# Building a nanobody against a DUF1573 domain-containing protein: an annotated walk-through

## The starting point

The target is a DUF1573 domain-containing protein from Flavobacteriaceae, possibly one domain of a longer chain. The binder is a nanobody, numbered sequentially along the chain shown rather than by an antibody scheme.

No binding was measured for this document; every structure and every effect described here is a computed prediction.

Target sequence: MKTYISIIIFMLAGLGTITAQNAAKFEFKAEVIDYGDIQKGSDGTQIFTFKNIGDSPLIIENVYSSCGCTVPTWTKSAVAPGKSGEIKVKYDTDIVGPIRRTITIYSNADESPKAIKIKGRVMEPIN

Starting binder sequence: QVQLQESGGGLVQAGGSLRLSCAASGNISSIFMAGWYRQAPGKEREFVASITGSGITVYADSVKGRFTISRDNAKNTVYLQMNSLKPEDTAVYYCAVEAVLRGAPIPEGRYWGQGTQVTVSS

Modelled complex:
């Protein structure tokens, strides 16, 4: 009787005394954005939206893109658990041909660096 | 390429203080994002604190107001000052950094230390 009660109390106390607070975690609406076929000189702006589904505030240190992209703009303040942020990227649509670029996100999230991508094609002008 | 060495752990009475250090060495030019994490036996690794290159700090709720993360860029070292320690703080503490290697334009990835034990007795 006593040993049985002690075992139950010990197990419950163990569960109640150690609560992990997981790192911040990205949940992107889309991790790849496809421009499709777009004209040379068109607007190359795309917005990646994410939610912090972790248990800790999420802070982005920096966002890098491969050459041919503009410097991304992103949410600078800490993103609380359950809240959303943005990463805005701009492709140089004067570069005719395939779009294949990786955007690399450095943060305090569980996965860092985190990769998101753009794809598509800038078409030659029709004359 | 980069090694992280944590130090400053040990046994301390509840209410006491410890200062953890994380020294980065090797082919490193600078530290980018840095943080501290902890893991008790049989538990998931949990976030403790992080600091950006510009000095913005973020803390887990359980340590806010008691712990302070800081950095010395000249020494490529990250610190965690732990005050008002509680038995619940007992864990192995890990340093994690995103380091820029010499000759590289951006960090290659995240590096982890080996961990240092912190034990808080009641």
């Amino acid at each position: 009787m006593k040993t049985y009660i002690s075992i139950i109390i010990f197990m419950l106390a163990g569960l109640g005394t150690i609560t992990a607070q997981n790192a911040a975690k990205f949940e992107f609406k889309a991790e790849v954005i496809d421009y499709g076929d777009i004209q040379k000189g068109s607007d190359g702006t795309q917005i990646f939206t994410f939610k912090n589904i972790g248990d800790s505030p999420l802070i982005i240190e920096n966002v890098y893109s491969s050459c041919g992209c503009t410097v991304p703009t992103w949410t600078k303040s800490a993103v609380a658990p359950g809240k959303s942020g943005e990463i805005k990227v701009k492709y140089d649509t004067d570069i005719v041909g395939p779009i294949r670029r990786t955007i690399t996100i450095y943060s305090n999230a569980d996965e860092s660096p985190k990769a998101i991508k753009i794809k598509g094609r800038v078409m030659e002008p029709i004359n | 390429q980069v090694q992280l060495q944590e130090s400053g752990g040990g046994l301390v009475q509840a209410g006491g203080s410890l200062r953890l250090s994380c020294a980065a060495s090797g082919n490193i030019s600078s530290i980018f994002m840095a943080g501290w994490y902890r893991q008790a036996p049989g538990k998931e690794r949990e976030f403790v604190a992080s600091i950006t290159g510009s000095g913005i700090t973020v803390y887990a709720d359980s340590v806010k107001g008691r712990f302070t993360i800081s950095r010395d860029n000249a020494k490529n070292t990250v610190y965690l000052q732990m005050n008002s320690l509680k038995p619940e703080d007992t864990a192995v503490y890990y340093c994690a950094v995103e380091a820029v290697l010499r000759g590289a334009p951006i960090p290659e990835g995240r590096y982890w230390g080996q961990g240092t034990q912190v034990t808080v007795s009641s």

In the starting model, CDR1 places the binder's Phe32 and Met33 against the target's Glu61. CDR2 reaches Ile59 and Pro57 through Thr52 and Val58, while Ser50 hydrogen-bonds to Asn108. CDR3 covers Tyr64, Tyr106 and the nearby loops, using Glu98, Ile106, Pro107 and Arg110. Framework residues Glu46, Phe47 and Asp61 hold the target's Gln21 at one edge.

Each trial edits the parent, meaning the best design so far. The first parent is the starting design.

## Trial 1: residues 32, 50 and 107

The edits are phenylalanine 32 to aspartate, serine 50 to tyrosine and proline 107 to tyrosine. In the parent, Phe32 packs against the target's Glu61, Asn62 and Tyr64, and Ser50 hydrogen-bonds to Asn108. Pro107 packs on Tyr106 and bonds to it through its backbone.

Carrying these three edits, the binder is predicted to attach far less firmly, so the parent stays. The model gives no reliable placement for the new side chains. One likely contributor is Asp32, which would bring a negative charge close to the target's Glu61, also negative.

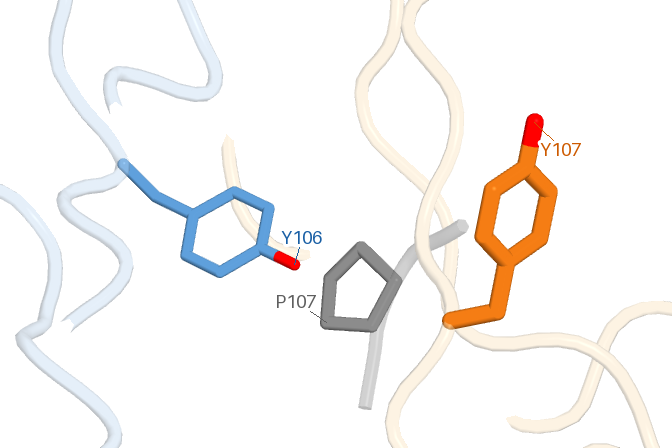
Proline 107 to tyrosine, laid onto the earlier design's pose, near the target's Tyr106; the old side chain is gray, the new one orange and the target blue. Dashes in these pictures mark polar contacts in a single prediction; the text follows the consensus of the predictions, so the two can differ.

## Trial 2: residues 32, 33 and 59

The edits are phenylalanine 32 to methionine, methionine 33 to aspartate and tyrosine 59 to histidine. Phe32 has the contacts just described, Met33 packs on the target's Glu61 and Ser107, and Tyr59 only grazes Pro57.

Taken together, these edits are predicted to make a much worse binder, and the parent is kept. The new contacts cannot be read with confidence. Asp33 may be part of the problem, since it swaps a greasy side chain for a negative one beside Glu61.

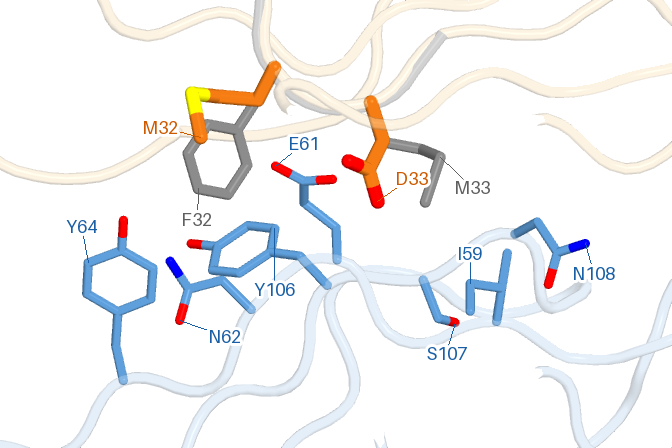
Methionine 33 to aspartate and phenylalanine 32 to methionine, laid onto the earlier pose, with the target's Ile59, Glu61, Asn62, Tyr64, Tyr106, Ser107 and Asn108.

## Trial 3: residue 33

The single edit is methionine 33 to isoleucine, at the CDR1 position that packs on the target's Glu61 and Ser107.

In silico, the variant's affinity declines relative to the parent, a plain loss rather than a large one. The parent stays. The contacts of Ile33 are not resolved well enough to explain this. Isoleucine is also hydrophobic, so the different shape of its side chain may matter here.

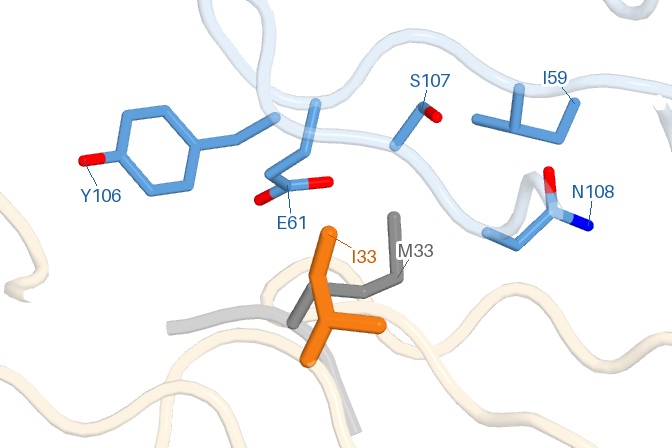
Methionine 33 to isoleucine, with the target's Ile59, Glu61, Tyr106, Ser107 and Asn108.

## Trial 4: residue 50

The edit is serine 50 to glutamate. In the parent, this small CDR2 residue hydrogen-bonds to the target's Asn108.

For the binder in complex with the target, this is predicted to be a strongly affinity-reducing change, and it is not carried forward. No dependable contact is modelled for Glu50. The likely reason is size: glutamate is much bulkier than serine.

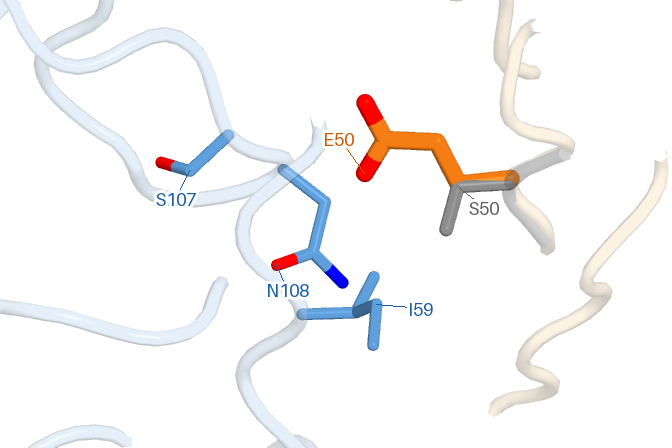
Serine 50 to glutamate, laid onto the earlier pose, with the target's Ile59, Ser107 and Asn108.

## Trial 5: residues 32, 58 and 110

The edits are phenylalanine 32 to tyrosine, valine 58 to asparagine and arginine 110 to lysine. Phe32 packs on the target's Glu61, Asn62 and Tyr64, and Val58 on Pro57 and Ile59. The Arg110 side chain hydrogen-bonds to the backbone of Ser107 and Ala109.

After these edits, the binder is predicted to hold on to the target far more loosely than the parent does, so the parent remains. The new contacts are uncertain. Asn58 plausibly contributes, as a polar group facing the hydrophobic Pro57 and Ile59, but the three effects cannot be separated.

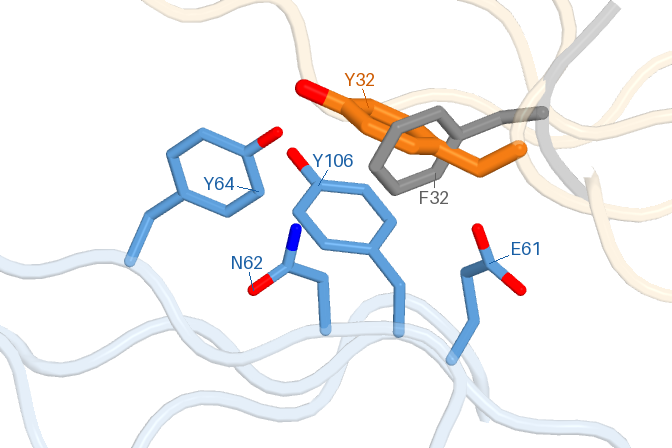
Phenylalanine 32 to tyrosine, laid onto the earlier pose, with the target's Glu61, Asn62, Tyr64 and Tyr106.

## Trial 6: residues 32 and 106

The edits are phenylalanine 32 to aspartate and isoleucine 106 to valine. Phe32 sits against the target's Glu61, Asn62 and Tyr64; Ile106, in CDR3, also packs on Tyr64.

With this pair, the binder may well bind the target far less avidly, according to the prediction. The parent stays. Neither new side chain is placed reliably. Charge repulsion between Asp32 and the target's Glu61 is again a reasonable inference, though Val106 may share the blame.

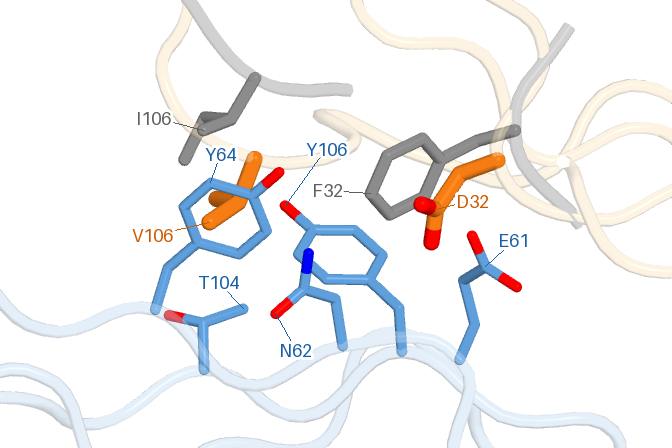
Phenylalanine 32 to aspartate and isoleucine 106 to valine, laid onto the earlier pose, with the target's Glu61, Asn62, Tyr64, Thr104 and Tyr106.

## Trial 7: residues 50 and 107

The edits are serine 50 to arginine and proline 107 to tyrosine. Ser50 hydrogen-bonds to the target's Asn108, while Pro107 packs on Tyr106 and bonds to it through its backbone.

Carrying both edits, the binder is predicted to attach far less firmly, and the parent is unchanged. The model does not settle on contacts for either residue. Arg50 is large, as Glu50 was, but has the opposite charge, so bulk is the likelier shared difficulty at this position.

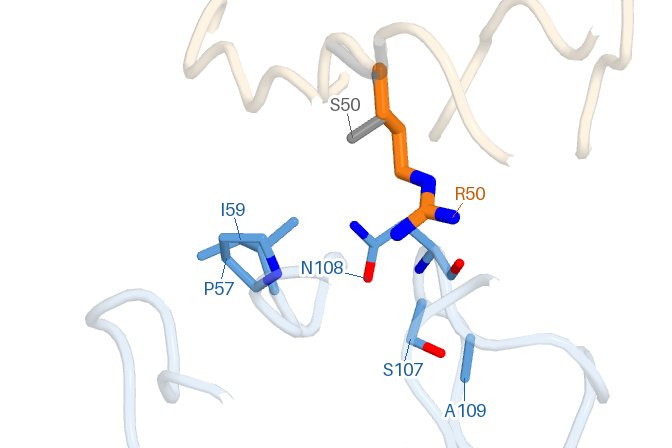
Serine 50 to arginine, laid onto the earlier pose, with the target's Pro57, Ile59, Ser107, Asn108 and Ala109.

## Trial 8: residue 106

The edit is isoleucine 106 to leucine. In the parent, this CDR3 residue packs on the target's Tyr64.

The edit probably gives a much better binder, by prediction, and the variant becomes the new parent. Yet Leu106 makes only slight contact with Tyr106, and the packing on Tyr64 is no longer seen. Elsewhere, the binder's Tyr37 now packs on the target's Ala20. These contacts do not account for so large a gain.

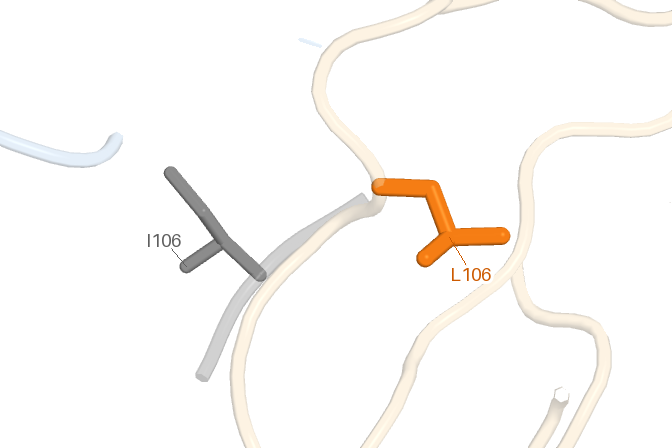
Isoleucine 106 to leucine, with the old binder laid onto the new pose and no target residue close enough to be drawn.

## Trial 9: residues 32 and 57

The edits are phenylalanine 32 to leucine and threonine 57 to isoleucine. In the new parent, Phe32 packs on the target's Glu61 and Tyr106; Thr57 has no steady target contact.

In silico, the double variant's affinity declines sharply relative to the parent, which stays in place. Leu32 keeps both of its neighbors and Ile57 gains none. Pro107 now packs on the target's Tyr64, but Tyr37 loses Ala20 and Arg45 loses its backbone pairing with Gln21. Those framework losses may explain part of the drop; neither edit can be singled out.

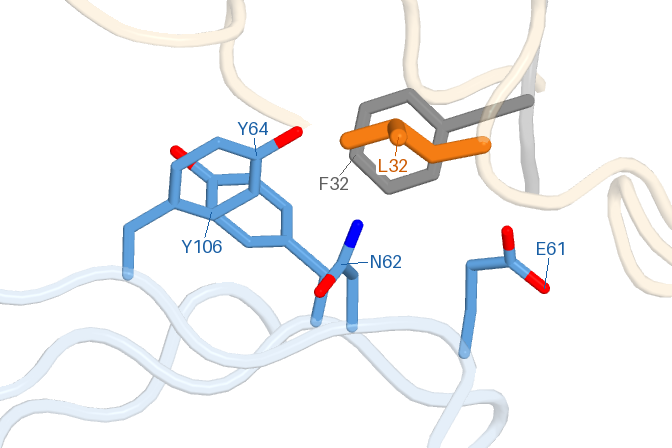
Phenylalanine 32 to leucine, with the target's Glu61, Asn62, Tyr64 and Tyr106.

## Trial 10: residues 50 and 105

The edits are serine 50 to tyrosine and proline 105 to methionine. Ser50 hydrogen-bonds to the target's Asn108, and Pro105, in CDR3, packs on Tyr64 and Tyr106.

For the binder in complex with the target, this pair is predicted to be strongly affinity-reducing, and the parent is retained. The new contacts are unclear. Tyr50 is another large replacement for serine, so crowding is a plausible contributor.

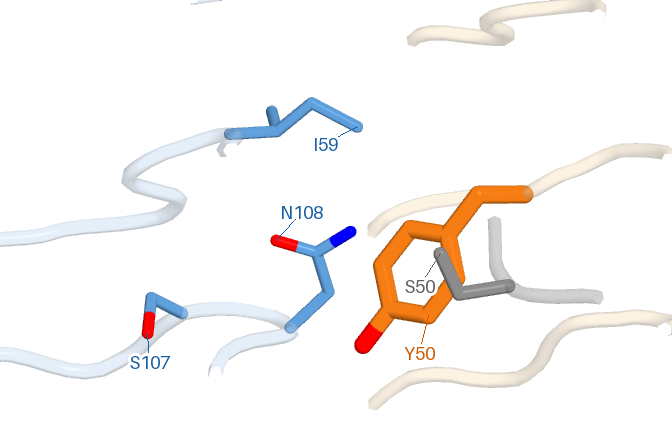
Serine 50 to tyrosine, with the target's Ile59, Ser107 and Asn108.

## Trial 11: residue 103

The edit is glycine 103 to arginine. This CDR3 glycine makes only a marginal contact with the target's Tyr64.

After the edit, the binder is predicted to hold on to the target far more loosely than the parent does, so the edit is dropped. No trustworthy contact is modelled for Arg103. Going from no side chain to a long, charged one may disturb the loop, but the contacts do not show how.

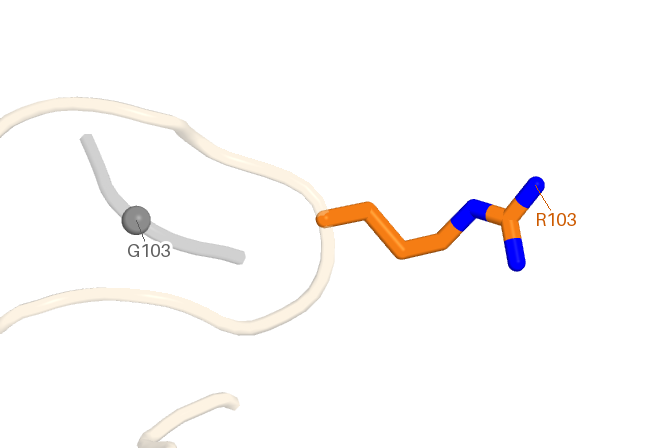
Glycine 103 to arginine, laid onto the earlier pose, with no target residue close enough to be drawn.

## Trial 12: residue 98

The edit is glutamate 98 to aspartate. In the parent, Glu98 packs on the target's Tyr106 and Ser112 and hydrogen-bonds to Ser112.

With aspartate here, the binder may well bind the target far less avidly, the prediction suggests. The parent stays. Asp98 has no clear modelled contacts. The charge is the same but the side chain is shorter, so lost reach is the natural inference.

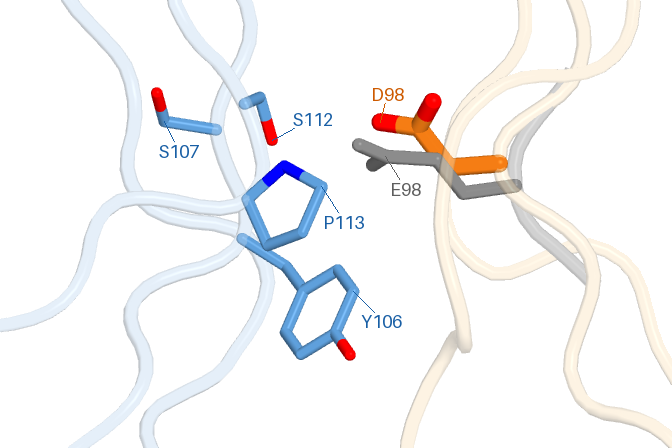
Glutamate 98 to aspartate, laid onto the earlier pose, with the target's Tyr106, Ser107, Ser112 and Pro113.

## Trial 13: residues 32, 53 and 56

The edits are phenylalanine 32 to tyrosine, glycine 53 to serine and isoleucine 56 to glutamine. Phe32 packs on the target's Glu61 and Tyr106, Gly53 bonds to Glu61 through its backbone, and Ile56 packs on Ile59.

Carrying these edits, the binder is predicted to attach more firmly, and it becomes the new parent. Tyr32 now also packs on the target's Asn62 and hydrogen-bonds to it. Ser53 keeps its backbone bond to Glu61 and adds another hydrogen bond, while Gln56 still packs on Ile59. The added polar contacts probably help, though the gain belongs to the group.

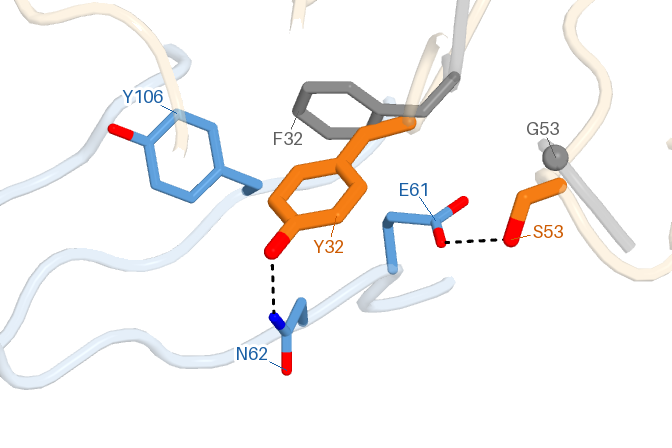
Phenylalanine 32 to tyrosine and glycine 53 to serine, with the target's Glu61, Asn62 and Tyr106.

## Trial 14: residues 32 and 53

The edits are tyrosine 32 to leucine and serine 53 to glycine. Tyr32 packs on the target's Glu61, Asn62 and Tyr106 and hydrogen-bonds to Asn62; Ser53 makes its two kinds of hydrogen bond to Glu61.

The pair probably makes a worse binder, by prediction, and the parent is kept. Leu32 touches only Glu61, and Gly53 retains just the backbone bond. Pro107 gains packing on the target's Tyr64. The loss of two hydrogen bonds fits the decline, without showing which edit matters more.

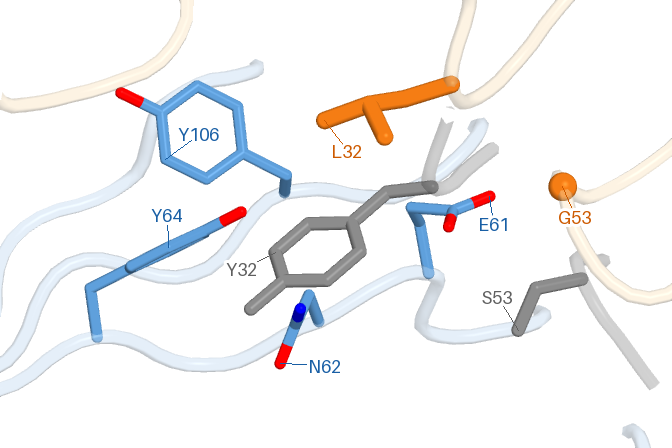
Tyrosine 32 to leucine and serine 53 to glycine, with the target's Glu61, Asn62, Tyr64 and Tyr106.

## Trial 15: residues 109 and 110

The edits are glycine 109 to valine and arginine 110 to leucine. Gly109 skims the target's Pro113. The Arg110 side chain hydrogen-bonds to the backbone of Ser107, Ala109 and Asp110, and packs on Ser112.

In silico, the variant's affinity declines strongly relative to the parent, which stays. The new contacts are not defined. Leucine cannot form arginine's hydrogen bonds, a likely part of the cost, though Val109 is not tested separately.

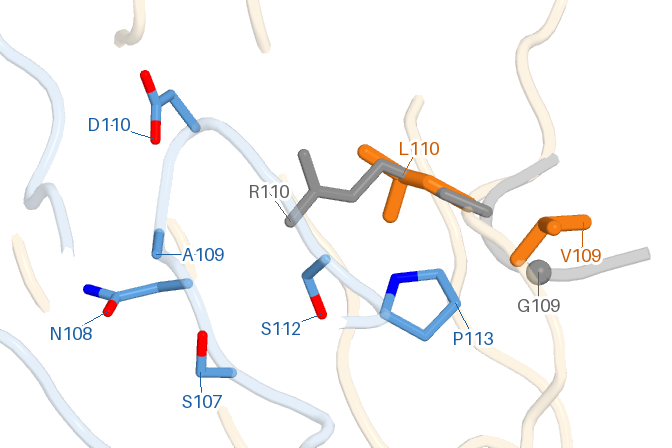
Arginine 110 to leucine and glycine 109 to valine, laid onto the earlier pose, with the target's Ser107, Asn108, Ala109, Asp110, Ser112 and Pro113.

## Trial 16: residue 98

The edit is glutamate 98 to phenylalanine. Glu98 packs on the target's Tyr106 and hydrogen-bonds to Ser112.

For the binder in complex with the target, this is predicted to be a strongly affinity-reducing change, and the parent remains. Phe98 packs on Tyr106, Ser112 and Pro113, but the whole pose shifts and Ser50 loses its bond to Asn108. Phenylalanine's side chain cannot replace the hydrogen bond to Ser112, so its extra packing may not compensate in this setting.

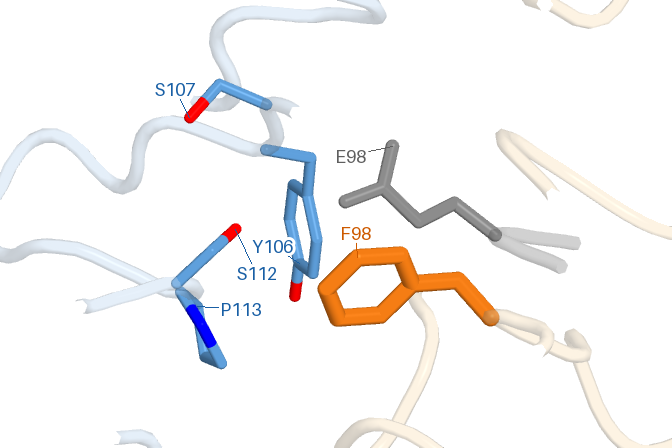
Glutamate 98 to phenylalanine, with the target's Tyr106, Ser107, Ser112 and Pro113.

## Trial 17: residues 57 and 98

The edits are threonine 57 to isoleucine and glutamate 98 to alanine. Thr57 has a faint contact with the target's Ile59; Glu98 packs on Tyr106 and hydrogen-bonds to Ser112.

After these edits, the binder is predicted to hold on to the target far more loosely than the parent does, and the parent stays. Neither new residue has a steady target contact. Tyr32 loses Asn62 and Met33 loses Glu61, while Pro107 gains Tyr64. Alanine is too small to replace glutamate's contacts, which probably contributes.

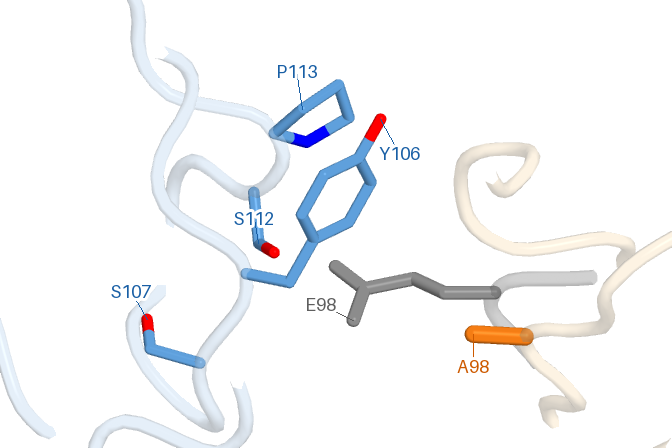
Glutamate 98 to alanine, with the target's Tyr106, Ser107, Ser112 and Pro113.

## Trial 18: residues 32 and 98

The edits are tyrosine 32 to leucine and glutamate 98 to phenylalanine. Tyr32 packs on the target's Glu61, Asn62 and Tyr106 and hydrogen-bonds to Asn62. Glu98 packs on Tyr106 and hydrogen-bonds to Ser112.

With both edits, the binder may well bind the target more avidly, the prediction suggests, and the variant becomes the new parent. Leu32 packs on Glu61, Phe98 on Tyr106 and Ser112, and Thr52 gains Glu61. Ser50 loses Asn108, and Arg110 loses the backbone of Ser107. Since Phe98 alone fared far worse, its effect appears to depend on residue 32; the contacts do not show why.

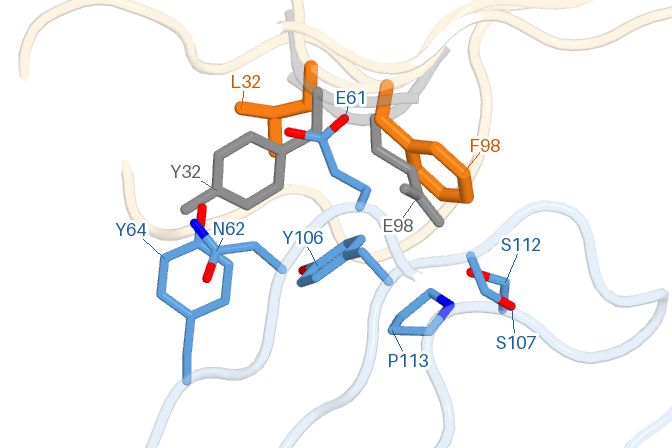
Glutamate 98 to phenylalanine and tyrosine 32 to leucine, with the target's Glu61, Asn62, Tyr64, Tyr106, Ser107, Ser112 and Pro113.

## The final design

The last parent is the overall best, predicted to bind far better than the starting design. It differs by Leu32, Ser53, Gln56, Phe98 and Leu106.

Final binder sequence: QVQLQESGGGLVQAGGSLRLSCAASGNISSILMAGWYRQAPGKEREFVASITSSGQTVYADSVKGRFTISRDNAKNTVYLQMNSLKPEDTAVYYCAVFAVLRGAPLPEGRYWGQGTQVTVSS

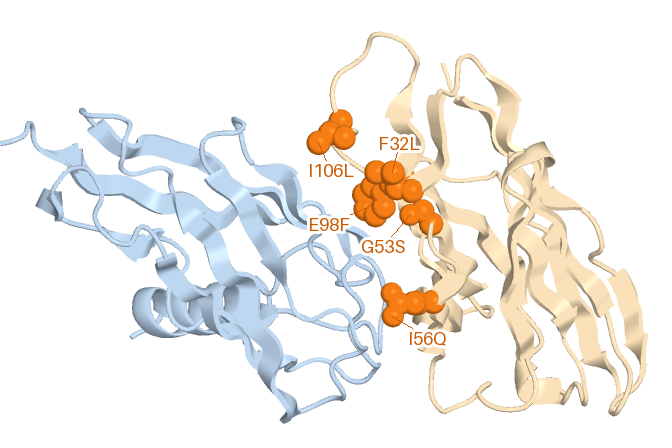
The whole final complex, with the target pale blue, the binder pale orange and the side chains that differ from the start shown as orange spheres.

## What this target wants from a binder

The predictions favor a binder that covers the target's Glu61, Tyr64 and Tyr106 while gripping the loops on either side. At the framework edge, residues 44 to 47 hold Gln21 and its neighbors; they were never edited, so their importance is inferred from contacts alone.

Position 106 gives the clearest positive lesson: leucine is strongly favored over isoleucine, although the contacts do not explain it. Position 33 favors methionine over isoleucine. Position 50 favors small serine; glutamate fails alone, and tyrosine and arginine fail in combinations. Its bond to Asn108 is not essential, however, because the final model lacks it.

Positions 32 and 98 should be chosen together. With Tyr32, glutamate is favored at 98 over aspartate or phenylalanine, and alanine fails alongside another edit. With Leu32, Phe98 becomes favorable. Aspartate at 32 appears only in losing combinations, and a negative charge facing Glu61 is best avoided.

Ser53 and Gln56 belong to a favorable group, with serine adding a polar contact to Glu61, but their separate contributions are unknown. Arginine is the prudent choice at 110, where lysine and leucine appear only in losing groups. The same caution supports proline at 107 over tyrosine, valine at 58 over asparagine, and threonine at 57 over isoleucine. Glycine at 103 has firmer support, since arginine there fails on its own.

The broader lesson is to judge side chains in context: more contacts do not guarantee a better prediction, and a residue that fails in one setting may be favored in another.